Mutating a nanobody against a UPF0102 protein

The target is UPF0102 protein AA637_01810 from Cyanobacterium: MITLGELGEKIVSTWLEPQNYQILHHRWHCRWGEIDLIALDSNNSELVFIEVKTRKPQNWDQNGLEALNINKQKKIYTTAQIFLSKNPLWQNYNCRFDLILSTYIIRKNNSNQGSIKILNSNQIMYKNHIFTIKDHLKNVL

The starting nanobody, numbered sequentially along its chain: QVQLQESGGGLVQPGGSLRLSCAASGTDLKDYPNGWYRQAPGKERELVASISIDDWTNYAESVEGRFTISRDNVKNTLYLQMNSLKPEDTAMYYCRDRVHQSWGQGTQVTVSS

Predicted starting complex, target first:
Amino acid sequence: MITLGELGEKIVSTWLEPQNYQILHHRWHCRWGEIDLIALDSNNSELVFIEVKTRKPQNWDQNGLEALNINKQKKIYTTAQIFLSKNPLWQNYNCRFDLILSTYIIRKNNSNQGSIKILNSNQIMYKNHIFTIKDHLKNVL
Amino acid sequence: QVQLQESGGGLVQPGGSLRLSCAASGTDLKDYPNGWYRQAPGKERELVASISIDDWTNYAESVEGRFTISRDNVKNTLYLQMNSLKPEDTAMYYCRDRVHQSWGQGTQVTVSS
């Protein structure tokens, strides 16, 4: 069973892949923390540590940047450093940290088709959820 | 040197199935994200399916639910199981080590009545 958070991460990965991002890891973790997505941005050969937040529209309009409070930032940074220490293949890449914010609505008229359907450049449907990629904030740390 | 060899293509009727294979040498597929691409005549290559280092998969909308990407780390081989094939799936199919951006030679899939 996929949680809303994991579904949001799947939607974001589906949105990124056509933009020449290659997903290396989903929910890579160590005892210090977890990173939602680790990807290679092939447009500029950058290793990207990505935090994904998915909220209802009214919630995130007020609190979108709260996802990056100082404690969360420290955990993401530490986890990324540990990832690099354990993965020599990636150690010499330029790195950045991104935050991707999405919202969703639930449509009562949607059938539960069970597959991901791209509606346009920033909207993706899965089952009865329509996700909208609200912002892709690059280099947030 | 990285070498990729696709196989398993052929002529199939609509609704049929094929399994494509991509044998790799000179690289370990498990260390990098991998993908299958296709190119129909007069079209650009498009990503069909991808698999991350930790087996996280993504699919193009046109093939979601019909195709399955997988990797056998012991055989160092990438697979694409293609079910419910349609004429619009007709294309040359390529595997790729998505970091080193190496291309295989391709294998032709033709779905025709």
């Amino acid at each position: 069973m996929i949680t809303l958070g994991e579904l949001g991460e799947k939607i974001v990965s589906t949105w990124l892949e056509p933009q020449n991002y290659q997903i290396l890891h989903h929910r890579w973790h160590c005892r210090w923390g977890e990173i939602d997505l680790i990807a290679l941005d092939s447009n500029n050969s950058e290793l990207v540590f990505i935090e994904v937040k998915t909220r209802k529209p009214q919630n995130w309009d007020q609190n979108g940047l709260e996802a990056l409070n100082i404690n969360k930032q420290k955990k993401i940074y530490t986890t990324a450093q540990i990832f690099l220490s354990k993965n020599p293949l990636w150690q010499n890449y330029n790195c950045r940290f991104d935050l991707i914010l999405s919202t969703y609505i639930i449509r009562k008229n949607n059938s539960n088709q069970g597959s991901i359907k791209i509606l346009n450049s920033n909207q993706i449907m899965y089952k009865n959820h329509i996700f909208t990629i609200k912002d892709h904030l690059k280099n947030v740390l | 040197q990285v070498q990729l060899q696709e196989s398993g293509g052929g002529l199939v009727q609509p609704g049929g199935s094929l399994r494509l294979s991509c044998a790799a040498s000179g690289t370990d597929l498990k260390d990098y994200p991998n993908g299958w691409y296709r190119q129909a005549p007069g079209k650009e290559r498009e990503l069909v399916a991808s698999i991350s280092i930790d087996d996280w998969t993504n699919y193009a909308e046109s093939v979601e639910g019909r195709f399955t990407i997988s990797r056998d780390n012991v055989k160092n081989t990438l697979y694409l199981q293609m079910n419910s094939l349609k004429p619009e799936d007709t294309a040359m199919y390529y595997c790729r080590d998505r970091v080193h951006q190496s291309w295989g030679q391709g294998t032709q899939v033709t779905v025709s009545s």

Every structure and outcome here is computed, and none comes from a binding experiment.

The first mutant is Asn34Met/Thr57Ala. The binder's Asn34, in CDR1, has no lasting contact with the target, while Thr57, in CDR2, hydrogen-bonds through its backbone to the target's Lys10. The pair is predicted to be beneficial and becomes the running best. Ala57 keeps the backbone bond and Met34 makes no steady contact. Elsewhere, the binder's Pro33 leaves the target's Gln22, and its Asn58 loses hydrogen bonds to Ser13 and Thr14. These contacts don't explain the gain, and neither mutation can be credited alone.

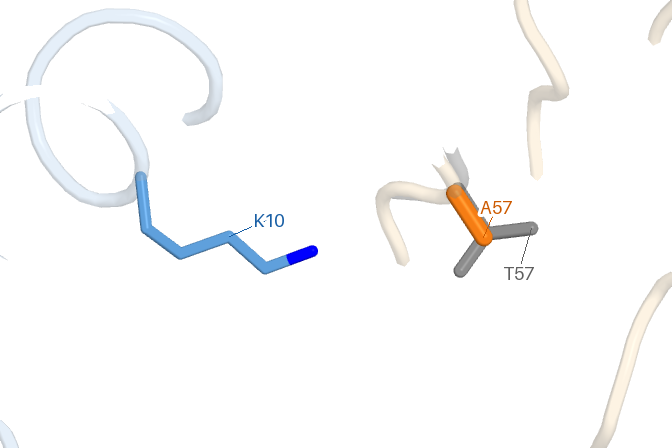
Thr57Ala beside the target's Lys10, with the old side chain in gray, the new one in orange and target residues in blue. Each close-up shows one of several predicted models, with close polar atoms joined by dashes; only those that persist from model to model count as bonds in the text.

Ser50Leu/Ile53Arg changes two CDR2 residues. Ser50 hydrogen-bonds to the target's Glu17, while Ile53 pairs backbones with Leu24 and rests against Leu24, His25 and Trp90. The calculation strongly disfavors this mutant and finds no reliable binding mode. Either change could be responsible, since leucine lacks serine's hydroxyl and arginine brings charge to a largely nonpolar patch.

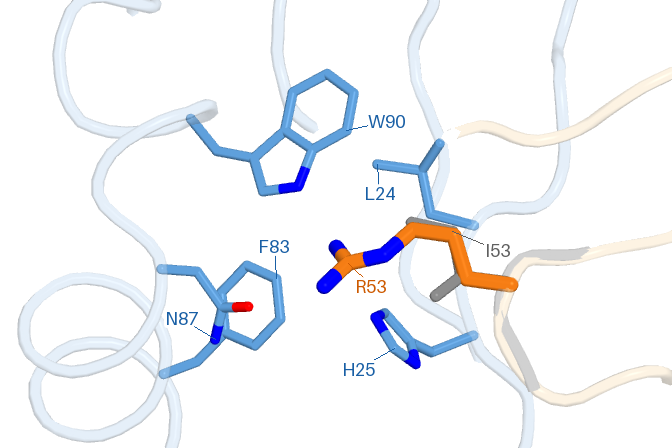
Ile53Arg laid onto the earlier pose, with the target's Leu24, His25, Phe83, Asn87 and Trp90.

Arg98Lys alters a CDR3 residue that forms a salt bridge with the target's Glu17 and lies against Gln22. It is expected to enhance affinity, and it joins Met34 and Ala57 in the running best. Lys98 keeps both contacts and adds a hydrogen bond to Gln22, while the binder's Asn58 now bonds to Ser13 and Glu17. The compact amine probably fits this polar cluster better than arginine's broad guanidinium.

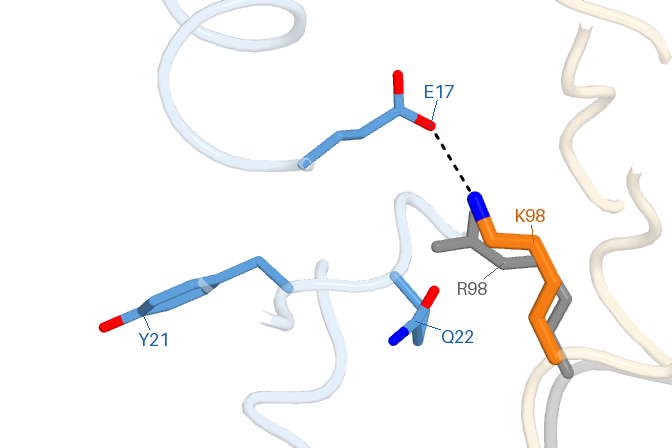
Arg98Lys with the target's Glu17, Tyr21 and Gln22.

Asp55Gly/Lys98Arg replaces a CDR2 aspartate that makes no steady contact, along with the lysine that engages the target's Glu17 and Gln22. The combination is predicted to be harmful. Arg98 retains the salt bridge but not the Gln22 hydrogen bond, and the binder's Trp56 and Asn58 lose their bonds to His26 and Glu17, respectively. This fits a preference for lysine, though Gly55 may contribute.

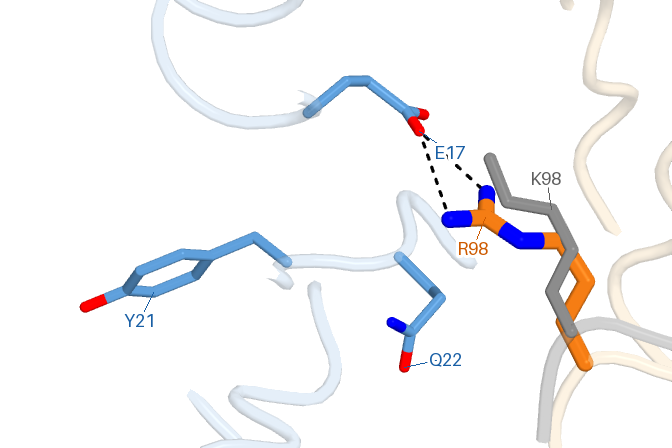
Lys98Arg with the target's Glu17, Tyr21 and Gln22.

In CDR1, Asp31Ile swaps out a residue resting on the target's Leu89. Predicted affinity falls sharply. Ile31 only grazes Leu89, and the binder's Tyr32 and Ile53 both lose touch with Trp90. A hydrophobic residue might seem a natural partner for leucine, but aspartate may help shape the loop.

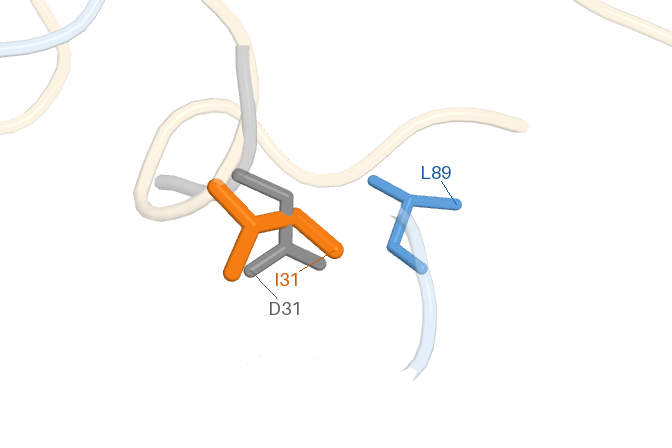
Asp31Ile beside the target's Leu89.

Asp31Lys reverses the charge at the same Leu89 contact. This is predicted to be deleterious, though less so than isoleucine. Lys31 merely brushes the target's Leu89 and Trp90, and the binder's Tyr32 again comes away from Trp90. Both replacements thus appear to unsettle the neighboring packing.

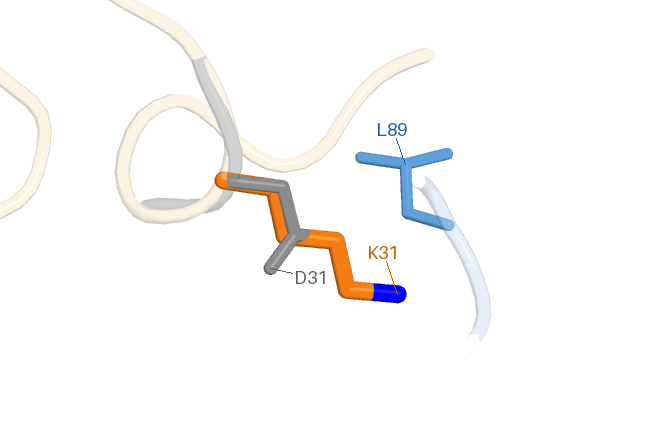
Asp31Lys beside the target's Leu89.

Tyr32Trp/Lys98His enlarges the CDR1 ring that sits on the target's Trp90 and replaces the lysine bound to Glu17 and Gln22. The calculation disfavors it. Trp32 reaches both Leu89 and Trp90, and the binder's Pro33 regains Gln22, but His98 only leans on Gln22 and the binder's Val99 leaves Leu40. Losing the salt bridge and hydrogen bond at position 98 plausibly outweighs the added packing.

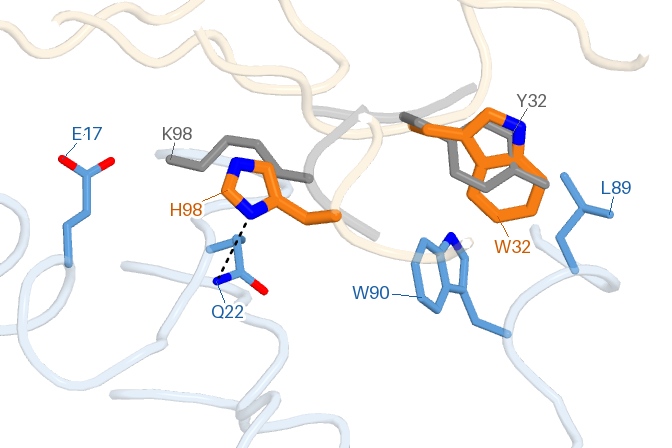
Lys98His and Tyr32Trp with the target's Glu17, Gln22, Leu89 and Trp90.

Next comes Ile53Tyr/Asp54Asn. Ile53 nestles among the target's Leu24, His25 and Trp90, while Asp54 touches His25 and hydrogen-bonds to the backbone of His26. The mutant is predicted to be very harmful, and no trustworthy complex emerges. Tyrosine may be too bulky, though the loss of aspartate's charge could also matter.

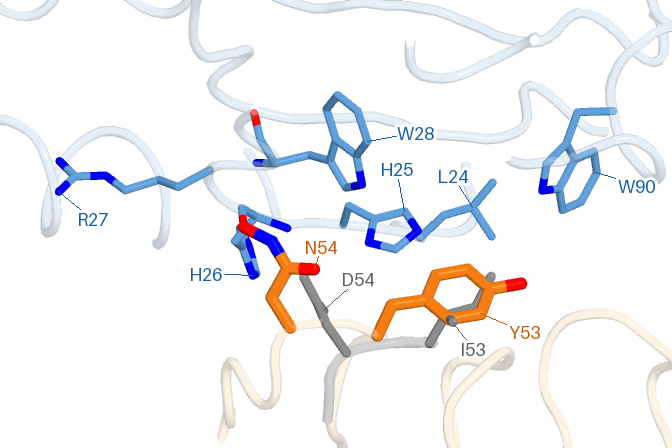
Ile53Tyr and Asp54Asn with the target's Leu24, His25, His26, Arg27, Trp28 and Trp90.

Ile53Phe/Lys98Arg puts a different ring at the contact with the target's Leu24, His25 and Trp90, and returns arginine to the Glu17 salt bridge. It is expected to reduce affinity greatly, with the binder's placement left uncertain. Earlier designs docked with Arg98, so suspicion falls mainly on Phe53.

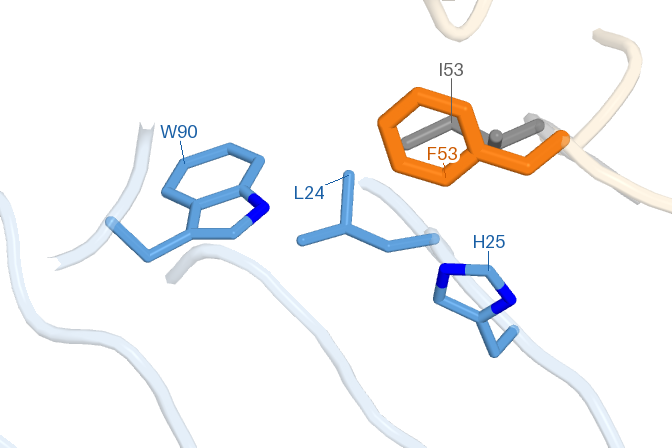
Ile53Phe with the target's Leu24, His25 and Trp90.

Ser52Gly removes a small CDR2 side chain lying against the target's Ile23 and Leu24. The predicted effect is strongly deleterious. Gly52 hardly meets either residue, and the binder's Ala57 and Asn58 lose their hydrogen bonds to Lys10. Glycine may leave a gap and loosen the loop.

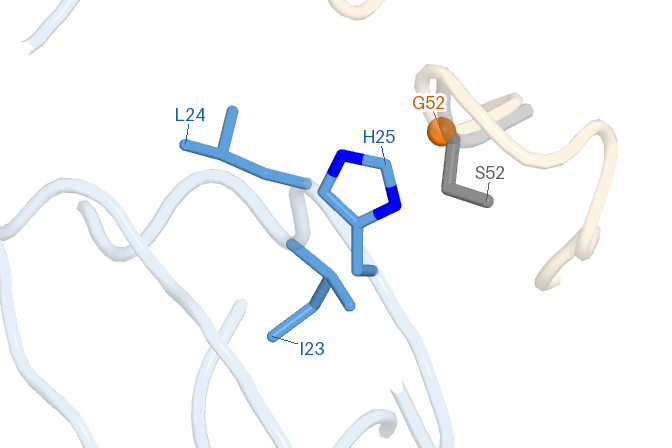
Ser52Gly with the target's Ile23, Leu24 and His25.

Ser52Ala takes only the hydroxyl from that same contact with Ile23 and Leu24. It is predicted to be neutral, and the running best keeps serine. Ala52 still touches both target residues. Together with the glycine result, this suggests that the beta carbon matters and the hydroxyl is dispensable.

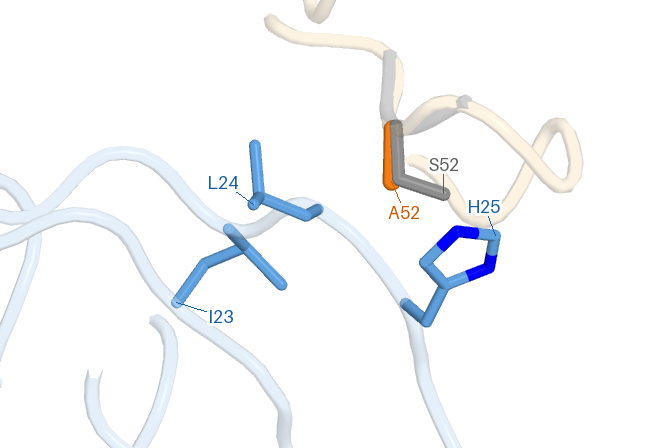
Ser52Ala with the target's Ile23, Leu24 and His25.

Ile53Phe/Asp54Pro changes the neighbors that hold the target's strand from Leu24 to His26. This pair is heavily disfavored by the calculation, which cannot settle on a dependable pose. Phenylalanine may crowd the site, while proline restricts the backbone and cannot supply aspartate's hydrogen bond.

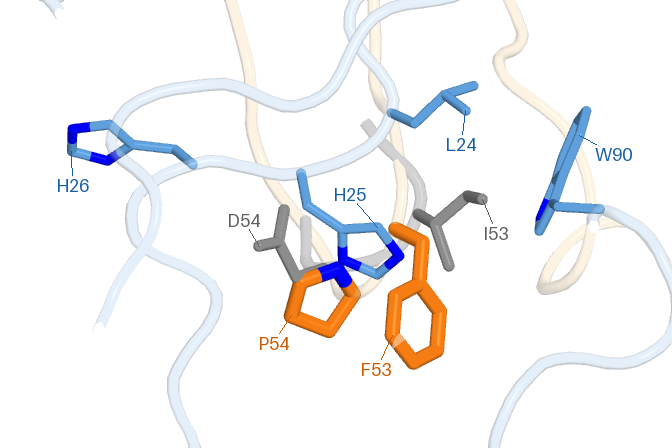
Ile53Phe and Asp54Pro laid onto the earlier pose, with the target's Leu24, His25, His26 and Trp90.

Asn58Ser shortens the CDR2 residue that hydrogen-bonds to Lys10, Ser13 and Glu17 on a target helix. A large drop in affinity is expected. Ser58 holds no steady contact, the binder's Ser50 loses Glu17, and its Ser52 and Trp56 lose Ile23. Serine is probably too short to replace an amide that both donates and accepts hydrogen bonds across the helix.

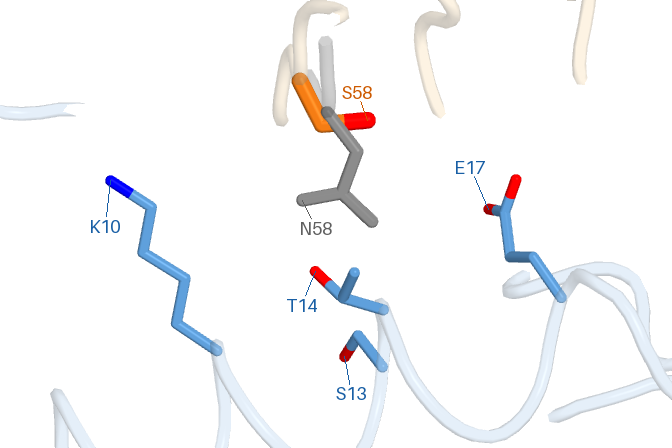
Asn58Ser with the target's Lys10, Ser13, Thr14 and Glu17.

Tyr32Trp/Ala57Glu alters the ring on the target's Trp90 and the residue whose backbone binds Lys10. The mutant is predicted to be highly deleterious and yields no convincing docked structure. Trp32 was compatible with docking earlier, which points toward Glu57 without isolating it.

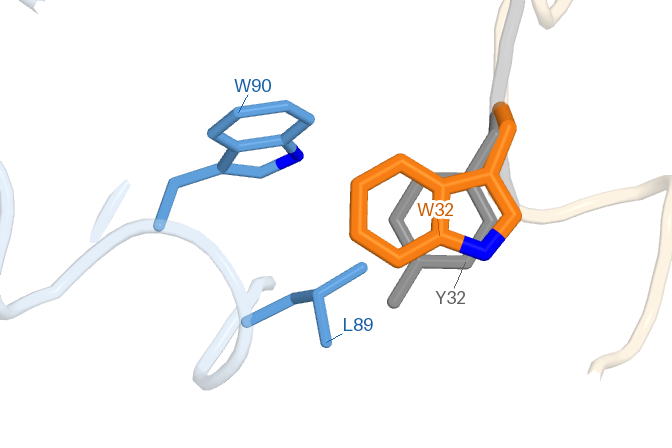
Tyr32Trp with the target's Leu89 and Trp90.

Pro33Glu/Lys98Gly replaces a CDR1 proline lying on the target's Leu24 and the lysine paired with Glu17 and Gln22. The calculation weighs heavily against it and leaves the binding mode unresolved. Glycine cannot form the salt bridge, and glutamate would put charge against a leucine, so both are plausible causes.

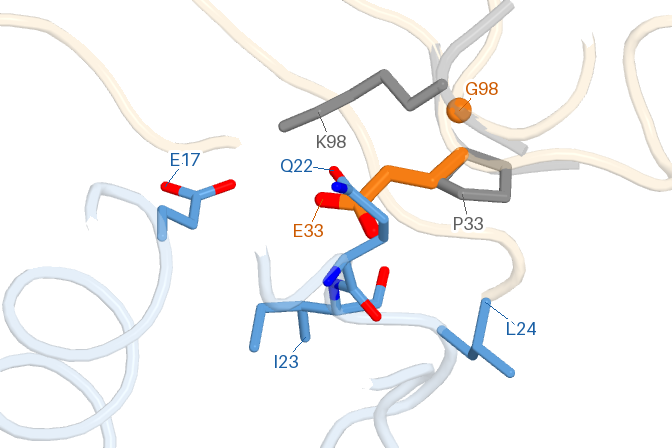
Pro33Glu and Lys98Gly laid onto the earlier pose, with the target's Glu17, Gln22, Ile23 and Leu24.

Tyr32Lys exchanges the ring on the target's Trp90 for a flexible, charged chain. It is expected to reduce affinity. Lys32 finds no lasting partner, and the binder's Asp31 slips off Leu89. An aromatic face probably suits this hydrophobic spot better.

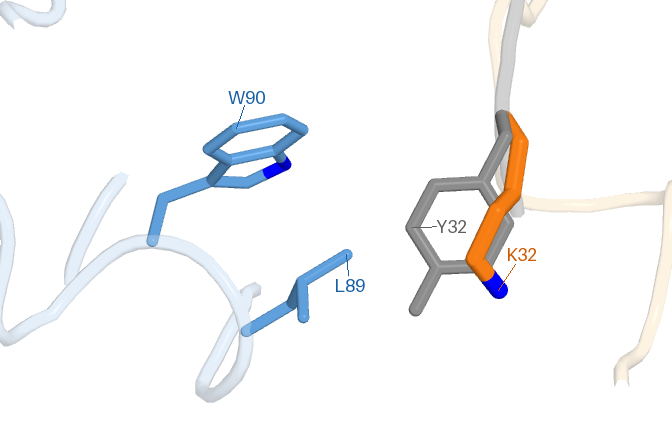
Tyr32Lys with the target's Leu89 and Trp90.

Asp31Ser/Ser50Asp changes the residue on the target's Leu89 and the serine bonded to Glu17. It is predicted to be severely harmful. Ser31 only skims Leu89 and Trp90, and Asp50 sits close to the negative Glu17. The binder's Ser52, Ala57 and Asn58 also lose contacts with Ile23, Lys10 and Ser13, respectively. Charge repulsion is a likely cause, but the other replacements of Asp31 were unfavorable on their own, so Ser31 may share the blame.

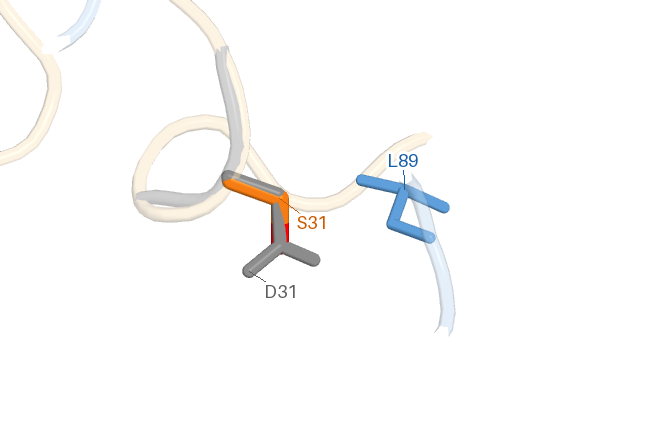
Asp31Ser beside the target's Leu89.

The best design overall is Asn34Met/Thr57Ala/Arg98Lys, which the calculation strongly favors over the start and models with a confident interface: QVQLQESGGGLVQPGGSLRLSCAASGTDLKDYPMGWYRQAPGKERELVASISIDDWANYAESVEGRFTISRDNVKNTLYLQMNSLKPEDTAMYYCRDKVHQSWGQGTQVTVSS

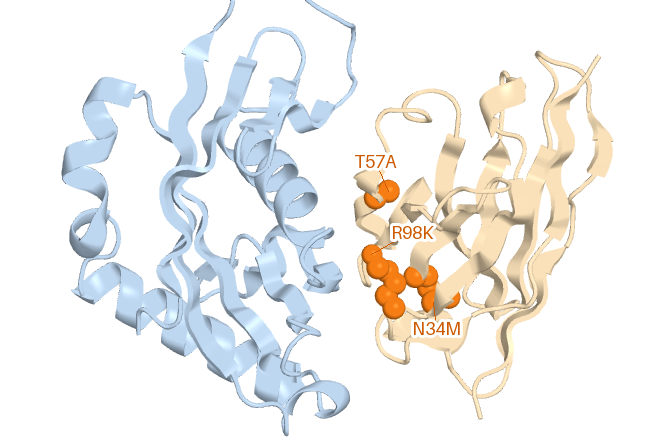
The whole final complex, with the target in pale blue, the binder in pale orange and the side chains that differ from the start as orange spheres.

The predictions favor a binder that surrounds the target's Glu17 with complementary polar groups: a serine hydroxyl at position 50, an asparagine at 58 that also reaches Lys10 and Ser13, and a lysine at 98 that also bonds to Gln22. Along the target's strand from Ile23 to His26, they favor serine or alanine at 52 and retaining Pro33, Ile53, Asp54 and Trp56. Near the target's Leu89 and Trp90, they favor Asp31 and an aromatic residue at 32, with Val99 also touching Trp90. Met34 and Ala57 are supported only as a pair.

The calculations argue against glycine at 52, shortening Asn58 to serine, replacing Asp31 and putting lysine at 32. Large side chains at 53, acids at 33, 50 or 57, and loss of the positive charge at 98 also look unfavorable, although that evidence comes only from double mutants.